Engineer: How does a nanobody grip a surface where oily side chains lie among charged groups and exposed backbone, all needing different partners? The target is BamE, a subunit of the beta-barrel assembly machine, from an unclassified Janthinobacterium.

Target sequence: MQIKLVPTLIIATLLAGCSGAPSESEVRDALSREMTLQTPSFLQVDIPGVVAKIKVLGCSKADTSGYLCDIQGVEGQVSGMRFIKTDKGWSVARK

Starting nanobody: QVQLVESGGSLVQPGGSLRLSCAASGRTDDIDSMGWFRQAPGKEREFVAAIILLFLYKNYADSAKGRFTLSRDNTKNTVYLQMNSLKPDDTAVYYCAAADPKTTNPNAMKGDYWGQGTQVTVSS

The predicted pose of the binder on its target:
């Protein structure tokens, strides 16, 4: 009986390059977690609202590890942030 | 350790403007936010404005909204407070503060690091 091997998907990770970068939603999740960690308690910040307005302009592979992404803040400023994949998902690297 | 040095405090007339600077030096990589507090004679120290550095997100006390503007020079680890339309009630010593959220201090009104302060006097 049975021949149906489930081949298969093991090779999908060979599509490195841009397919290895975090998606926009993964970047936003990482930013939300990082902003939560960095916000002093006396500031009552609507973190989901702030993160929803941030734009992810693109990511490229970093020299050290992970991906360097250009993030446009709510006032239009652009800065580079590095993202690394951990066992708990993508996180902002603290350098 | 982090050292914070304020400058720019002065005597000005009502309606005038001042720009305060706070330069951070030392192990600044651990600092996630910077801000300004003030203390007038006989009053408790009160929050004025703060910025979450990674996101450049700014928050202001009600008394500062519309008149004061925070900004940051990302090349100098320096935060500025532009104060416009100054009133006699703004007379105080202005303190720069910086916070590392990894500390266990739940009362963020006190901050983790403090400068020595700069005097702002708005004369009648």
């Amino acid at each position: 009986m049975q021949i149906k091997l489930v081949p298969t998907l093991i090779i999908a990770t060979l599509l490195a390059g841009c397919s290895g970068a975090p998606s926009e939603s993964e970047v936003r999740d990482a930013l939300s977690r990082e902003m939560t960690l960095q916000t002093p308690s006396f500031l009552q910040v609507d973190i989901p609202g702030v993160v929803a307005k941030i734009k992810v302009l693109g990511c490229s592979k970093a020299d050290t590890s992970g991906y360097l992404c250009d993030i446009q803040g709510v006032e239009g400023q652009v800065s580079g942030m590095r993202f690394i994949k951990t066992d708990k998902g993508w996180s902002v690297a603290r350098k | 350790q982090v050292q914070l040095v304020e400058s720019g405090g002065s005597l000005v007339q009502p309606g005038g403007s001042l720009r305060l600077s706070c330069a951070a030096s030392g192990r600044t990589d651990d600092i996630d936010s910077m801000g300004w507090f003030r203390q007038a004679p006989g009053k408790e120290r009160e929050f004025v404005a703060a910025i979450i550095l990674l996101f450049l997100y700014k928050n202001y006390a009600d008394s500062a909204k519309g008149r004061f503007t925070l900004s940051r020079d990302n090349t100098k680890n320096t935060v500025y407070l532009q104060m416009n339309s100054l009133k006699p009630d703004d007379t105080a010593v202005y303190y720069c503060a910086a916070a590392d959220p990894k500390t266990t201090n739940p009362n963020a009104m006190k901050g983790d690091y403090w400068g020595q302060g700069t005097q702002v006097t708005v004369s009648s």

Analyst: Every structure and binding effect here is predicted, not measured. Numbering is sequential along each chain and follows no antibody scheme. At the start, the binder's CDR2 loop covers the target helix around Met35, while its framework and CDR3 meet the region around target Phe42. Each design builds on the parent, meaning the best so far.

Engineer: Take Asp32Gln+Ile52Ser+Leu56His+Tyr57Leu. Binder Asp32 touches target Gln38 and forms a salt bridge with Arg94. In CDR2, Ile52 meets target Gln38 and Thr39, Leu56 meets target Gln77, and Tyr57 lies against target Met35, Val45 and Val50.

Analyst: The combination is predicted to destabilize the complex, so the parent stays. No reliable pose emerges to show new contacts. Smaller side chains at 52 and 57 may leave gaps, but no single change can be blamed.

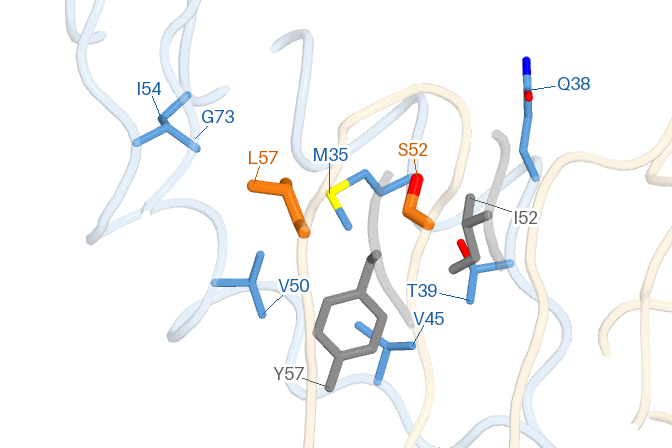
Tyr57Leu and Ile52Ser near target Met35, Gln38, Thr39 and Val45, with old side chains gray, new ones orange and target residues blue. The close-ups each come from a single predicted structure, whose polar contacts are dashed; the text follows the consensus of the predictions, so the two can differ.

Engineer: What about Asp32Trp+Ala108Arg? Binder Asp32 has its contacts with target Gln38 and Arg94, and Ala108 in CDR3 only grazes target Pro40 and Phe42.

Analyst: The prediction is a less stable complex. Trp32 lies against target Met35, Gln38 and Thr39 and hydrogen-bonds to Gln38, while Arg108 bonds to the backbone of target Leu37. However, CDR2 loses contacts with target Glu34, Met35 and Gln38, though it gains Val74. The bulky newcomers may disturb the existing fit along the helix.

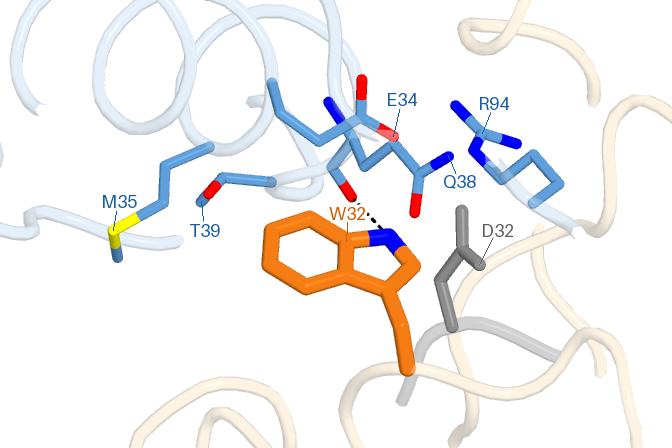
Asp32Trp beside target Met35, Gln38, Thr39 and Arg94.

Engineer: How does Phe55Arg+Leu56Glu+Tyr57Ser+Ala108Tyr fare? Phe55 in CDR2 rests against target Leu31, Glu34 and Met35. Its neighbors Leu56 and Tyr57 cover target Gln77 and the Met35, Val45 and Val50 patch, while binder Ala108 skims target Pro40 and Phe42.

Analyst: This is predicted to destabilize the complex severely, and the binder has no dependable placement. Replacing aromatic rings with charged or small polar groups probably deprives the target's oily patch of suitable partners, though the changes cannot be separated.

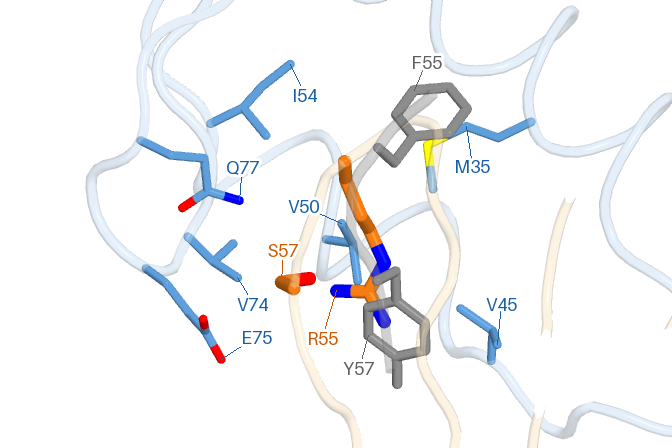
Phe55Arg and Tyr57Ser near target Met35, Val45, Val50 and Ile54.

Engineer: Consider Ile52Thr+Asn59Ser, both in CDR2. Ile52 contacts target Gln38 and Thr39, and Asn59 contacts target Leu43.

Analyst: A large loss of stability is predicted, with a pose too uncertain to read. Both side chains shrink, so they may no longer reach their partners. Either change, or both, could be responsible.

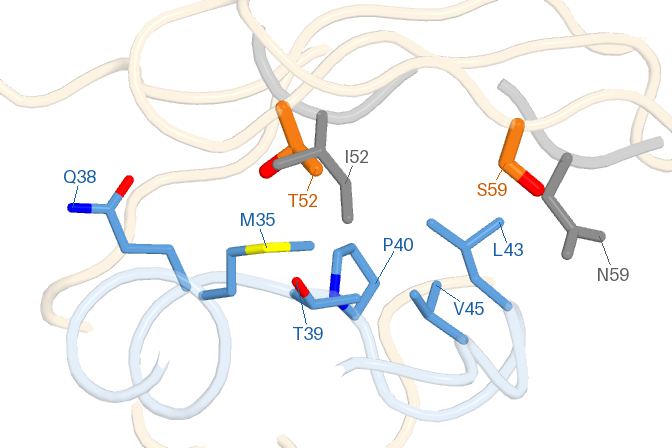
Ile52Thr and Asn59Ser near target Gln38, Thr39 and Leu43.

Engineer: And Asp32Ser+Leu56Gln? That replaces the CDR1 acid touching target Gln38 and Arg94, and the CDR2 leucine on target Gln77.

Analyst: The pair is predicted to stabilize the complex and becomes the parent. Ser32 gives up the salt bridge but stays against target Gln38 and hydrogen-bonds to its backbone. Gln56 only brushes target Gln77, and binder Leu54 loses touch with target Gln38. A small hydroxyl plausibly suits a backbone carbonyl better than an acid does, although Gln56 may contribute too.

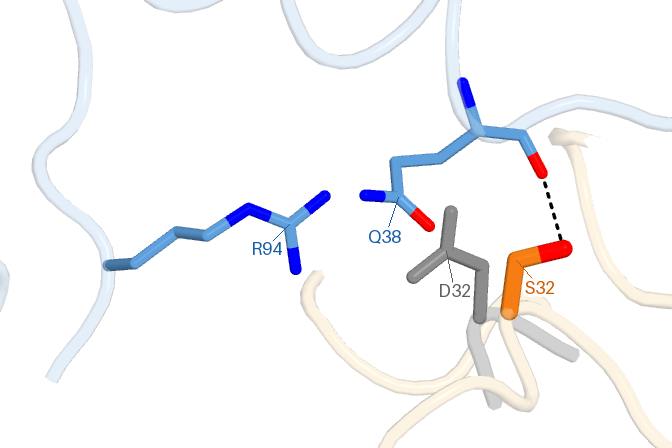
Asp32Ser beside target Gln38 and Arg94.

Engineer: What happens with Phe55Arg+Lys58Tyr+Pro101Phe+Pro106Tyr? Binder Phe55 sits on target Leu31, Glu34 and Met35, and Lys58 in CDR2 pairs with target Glu75. In CDR3, Pro101 lightly touches target Leu37 and Gln38, as Pro106 does target Ser41.

Analyst: The modelled complex is greatly destabilized, and no trustworthy pose results. Putting charge on an oily patch, removing a salt bridge and loosening CDR3 are all possible causes.

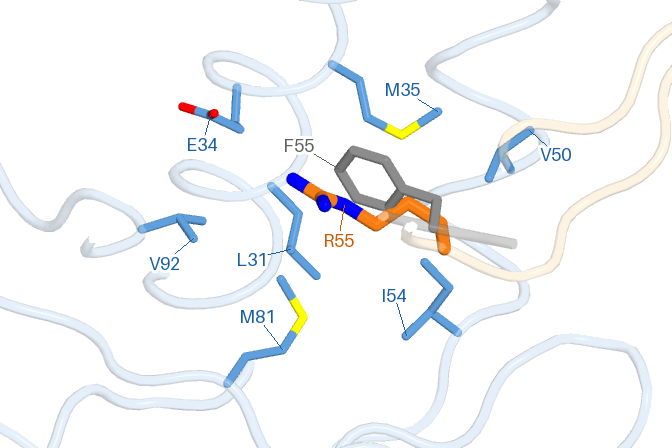
Phe55Arg among target Leu31, Glu34, Met35 and Ile54.

Engineer: What of Asn105Met? This CDR3 asparagine has no lasting contact with the target.

Analyst: Predicted stability is essentially unchanged, so the parent keeps Asn105. Methionine finds no steady partner either, and an oily side chain presumably offers little without a surface to cover.

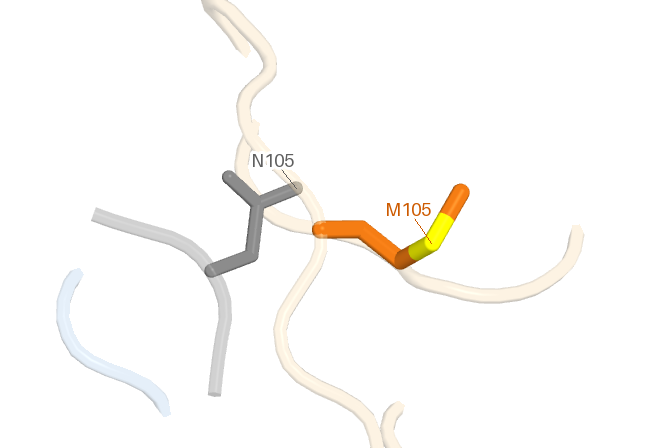
Asn105Met, with no target residue near enough to draw.

Engineer: Back in CDR2, how does Asn59His do? The asparagine leans on target Leu43.

Analyst: It is predicted to stabilize the complex and is carried forward. His59 keeps target Leu43, hydrogen-bonds to its backbone and extends to Val45. The ring can supply both a flat packing surface and a polar nitrogen. That apparently outweighs the contacts lost between binder Ser33 and target Pro40, and between binder Ala50 and Ile52 and target Leu43.

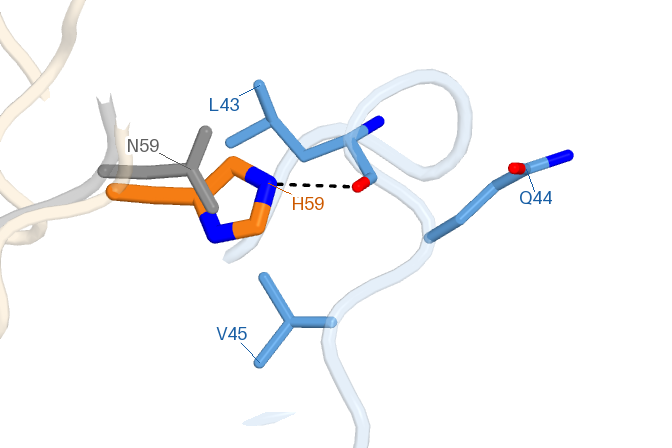
Asn59His beside target Leu43, Gln44 and Val45.

Engineer: Phe55Tyr adds a hydroxyl to a ring that now touches target Leu31, Glu34, Met35 and Ile54. What follows?

Analyst: Destabilization is predicted, so Phe55 stays. Tyr55 lies on target Met35 and Val50, hydrogen-bonds to Thr39 and uses its own backbone to bond to Gln77, but it leaves Leu31, Glu34 and Ile54. Although binder Leu54 regains target Gln38, binder Ser32 loses its hydrogen bond there and Tyr57 loses target Met35. The hydroxyl probably draws the ring out of its oily seat.

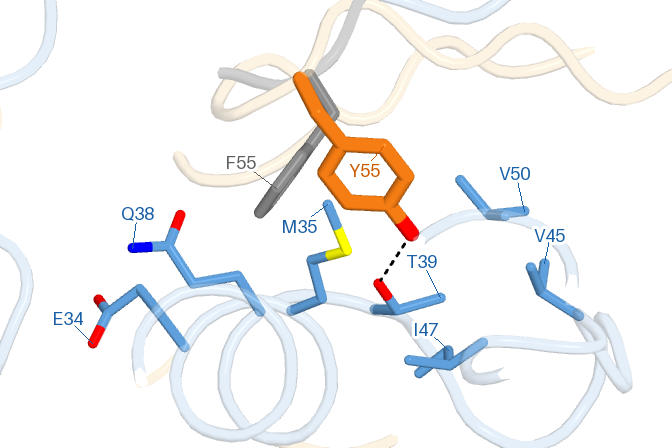
Phe55Tyr near target Glu34, Met35, Thr39 and Val50.

Engineer: And Lys110Arg, at a CDR3 position with no consistent target contact?

Analyst: The computed effect is neutral, and the change is not kept. Arginine also stays clear of the target, so exchanging one positive group for another probably alters little.

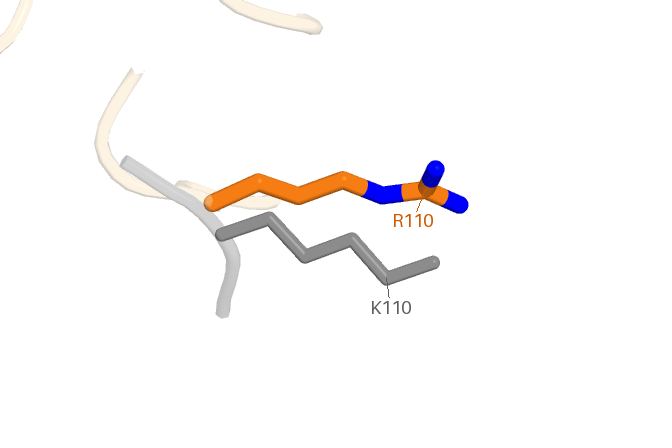
Lys110Arg, with no target residue within drawing distance.

Engineer: How about Ser33Leu in CDR1? The serine only just reaches target Pro40.

Analyst: The complex is predicted to be about as stable as before, and the parent stands. Leu33 settles against target Pro40, but binder Ile52 loses target Gln38. The gain and loss may cancel.

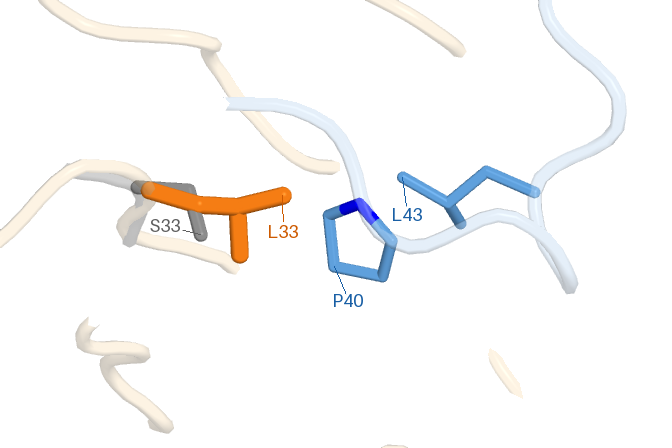
Ser33Leu near target Pro40 and Leu43.

Engineer: Now take Ser32Ala+Ser33Thr+Lys102Asp+Thr103Gly. Binder Ser32 touches target Gln38 and bonds to its backbone, and Ser33 grazes target Pro40. Lys102 and Thr103 in CDR3 have no steady target partners.

Analyst: Together these are predicted to stabilize the complex, giving a new parent. Ala32 still touches target Gln38, while Thr33 takes over the hydrogen bond and rests on target Pro40. Asp102 and Gly103 form backbone-to-backbone hydrogen bonds with target Leu37. Glycine's flexibility may let CDR3 approach the helix, but the credit belongs to the set.

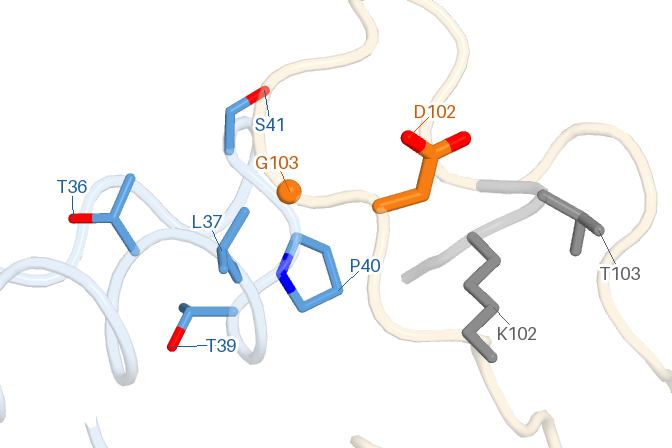
Thr103Gly and Lys102Asp near target Thr36, Leu37 and Pro40, with the old binder overlaid on the new pose.

Engineer: What does Lys110Arg do in this parent? The lysine still lacks a regular target contact.

Analyst: It makes no appreciable difference to predicted stability, so Lys110 remains. Arg110 now brushes target Phe42, probably too lightly to matter.

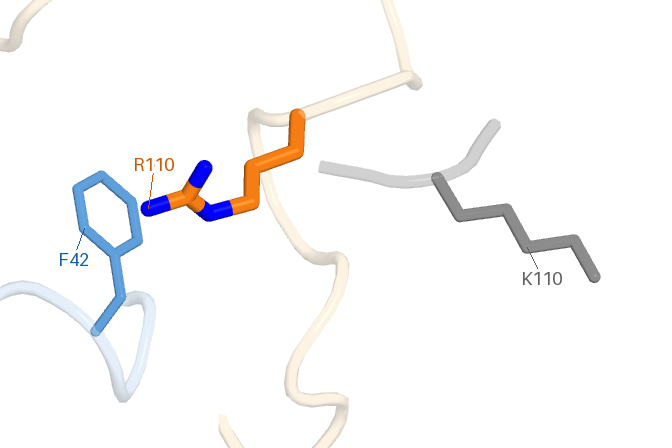
Lys110Arg near target Phe42, with the old binder overlaid on the new pose.

Engineer: And Asn105Gly+Ala108Gly in CDR3? Asn105 now skims target Ser41, and Ala108 sits against target Pro40.

Analyst: This design is predicted to destabilize the complex and is dropped. Neither glycine holds a target contact. Losing the alanine methyl on target Pro40 may be the cost, or the loop may become too floppy.

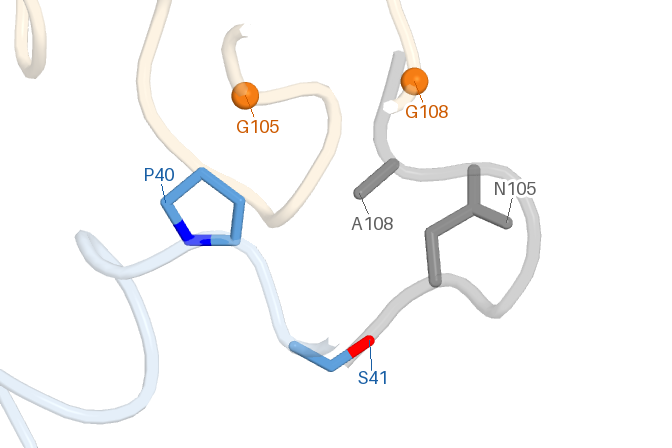
Ala108Gly and Asn105Gly near target Pro40 and Ser41.

Engineer: What about Thr33Pro? The threonine bonds to the backbone of target Gln38 and touches Pro40.

Analyst: Strong destabilization is predicted, so Thr33 stays. Pro33 touches target Gln38 without the hydrogen bond, and the binder moves. Binder Ala32 and Ile52 lose target Gln38, Phe55 loses target Glu34, and Ile31 picks up target Arg94. Proline cannot donate a hydrogen bond, and its rigid ring probably reshapes CDR1 as well.

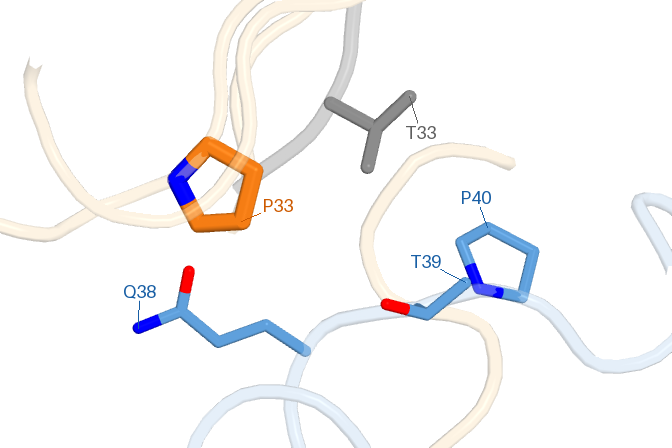
Thr33Pro beside target Gln38, Thr39 and Pro40.

Engineer: How does Gly103Val fare? The glycine's backbone bonds to that of target Leu37.

Analyst: Valine is predicted to destabilize the complex. It makes no lasting target contact, and binder Asp102 also loses its bond to target Leu37. Like the earlier threonine, valine branches close to the backbone, which may prevent the loop shape those bonds require.

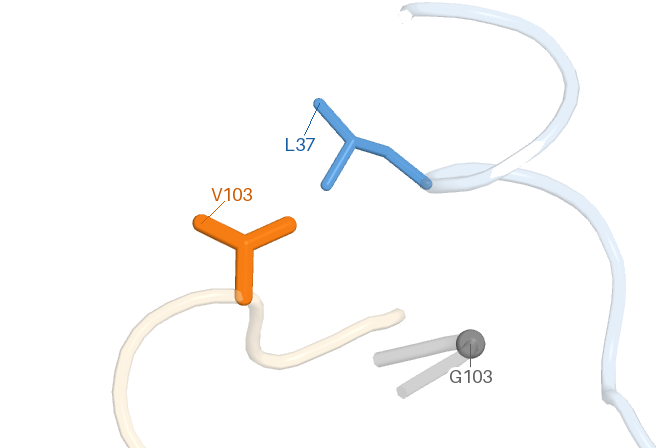
Gly103Val near target Leu37, with the old binder overlaid on the new pose.

Engineer: Which design is best overall?

Analyst: The one carrying Asp32Ala+Ser33Thr+Leu56Gln+Asn59His+Lys102Asp+Thr103Gly. It is predicted to stabilize the complex greatly relative to the start, and its interface is modelled with confidence.

Final sequence: QVQLVESGGSLVQPGGSLRLSCAASGRTDDIATMGWFRQAPGKEREFVAAIILLFQYKHYADSAKGRFTLSRDNTKNTVYLQMNSLKPDDTAVYYCAAADPDGTNPNAMKGDYWGQGTQVTVSS

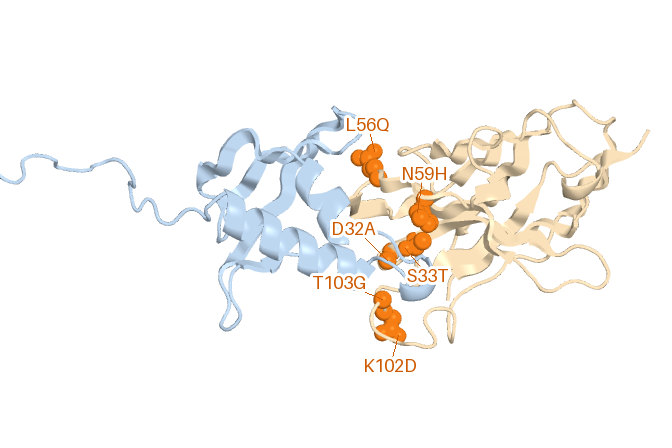
The whole final complex, with the target pale blue, the binder pale orange and side chains that differ from the start as orange spheres.

Engineer: So what does this target want from a binder?

Analyst: The predictions favor an oily core edged with hydrogen bonds to the target's backbone. Binder Phe55 and Tyr57 lay aromatic rings over target Leu31, Met35, Val45, Val50, Ile54 and Val74, with the binder's aliphatic Ile52 and Leu54 alongside. Binder Phe37, Phe47 and Met109 surround target Phe42, and Lys58 pairs with target Glu75, though no design isolates those contributions.

At the edge, they favor binder His59 bonding to target Leu43, a small residue at 32 with Thr33 bonding to target Gln38, and Gly103 letting the CDR3 backbone meet target Leu37. They disfavor a hydroxyl on Phe55, proline at 33 and valine at 103. Less certainly, because those changes come in groups, they argue against charge at 55, smaller residues at 52, 57 and 59, and replacing Ala108.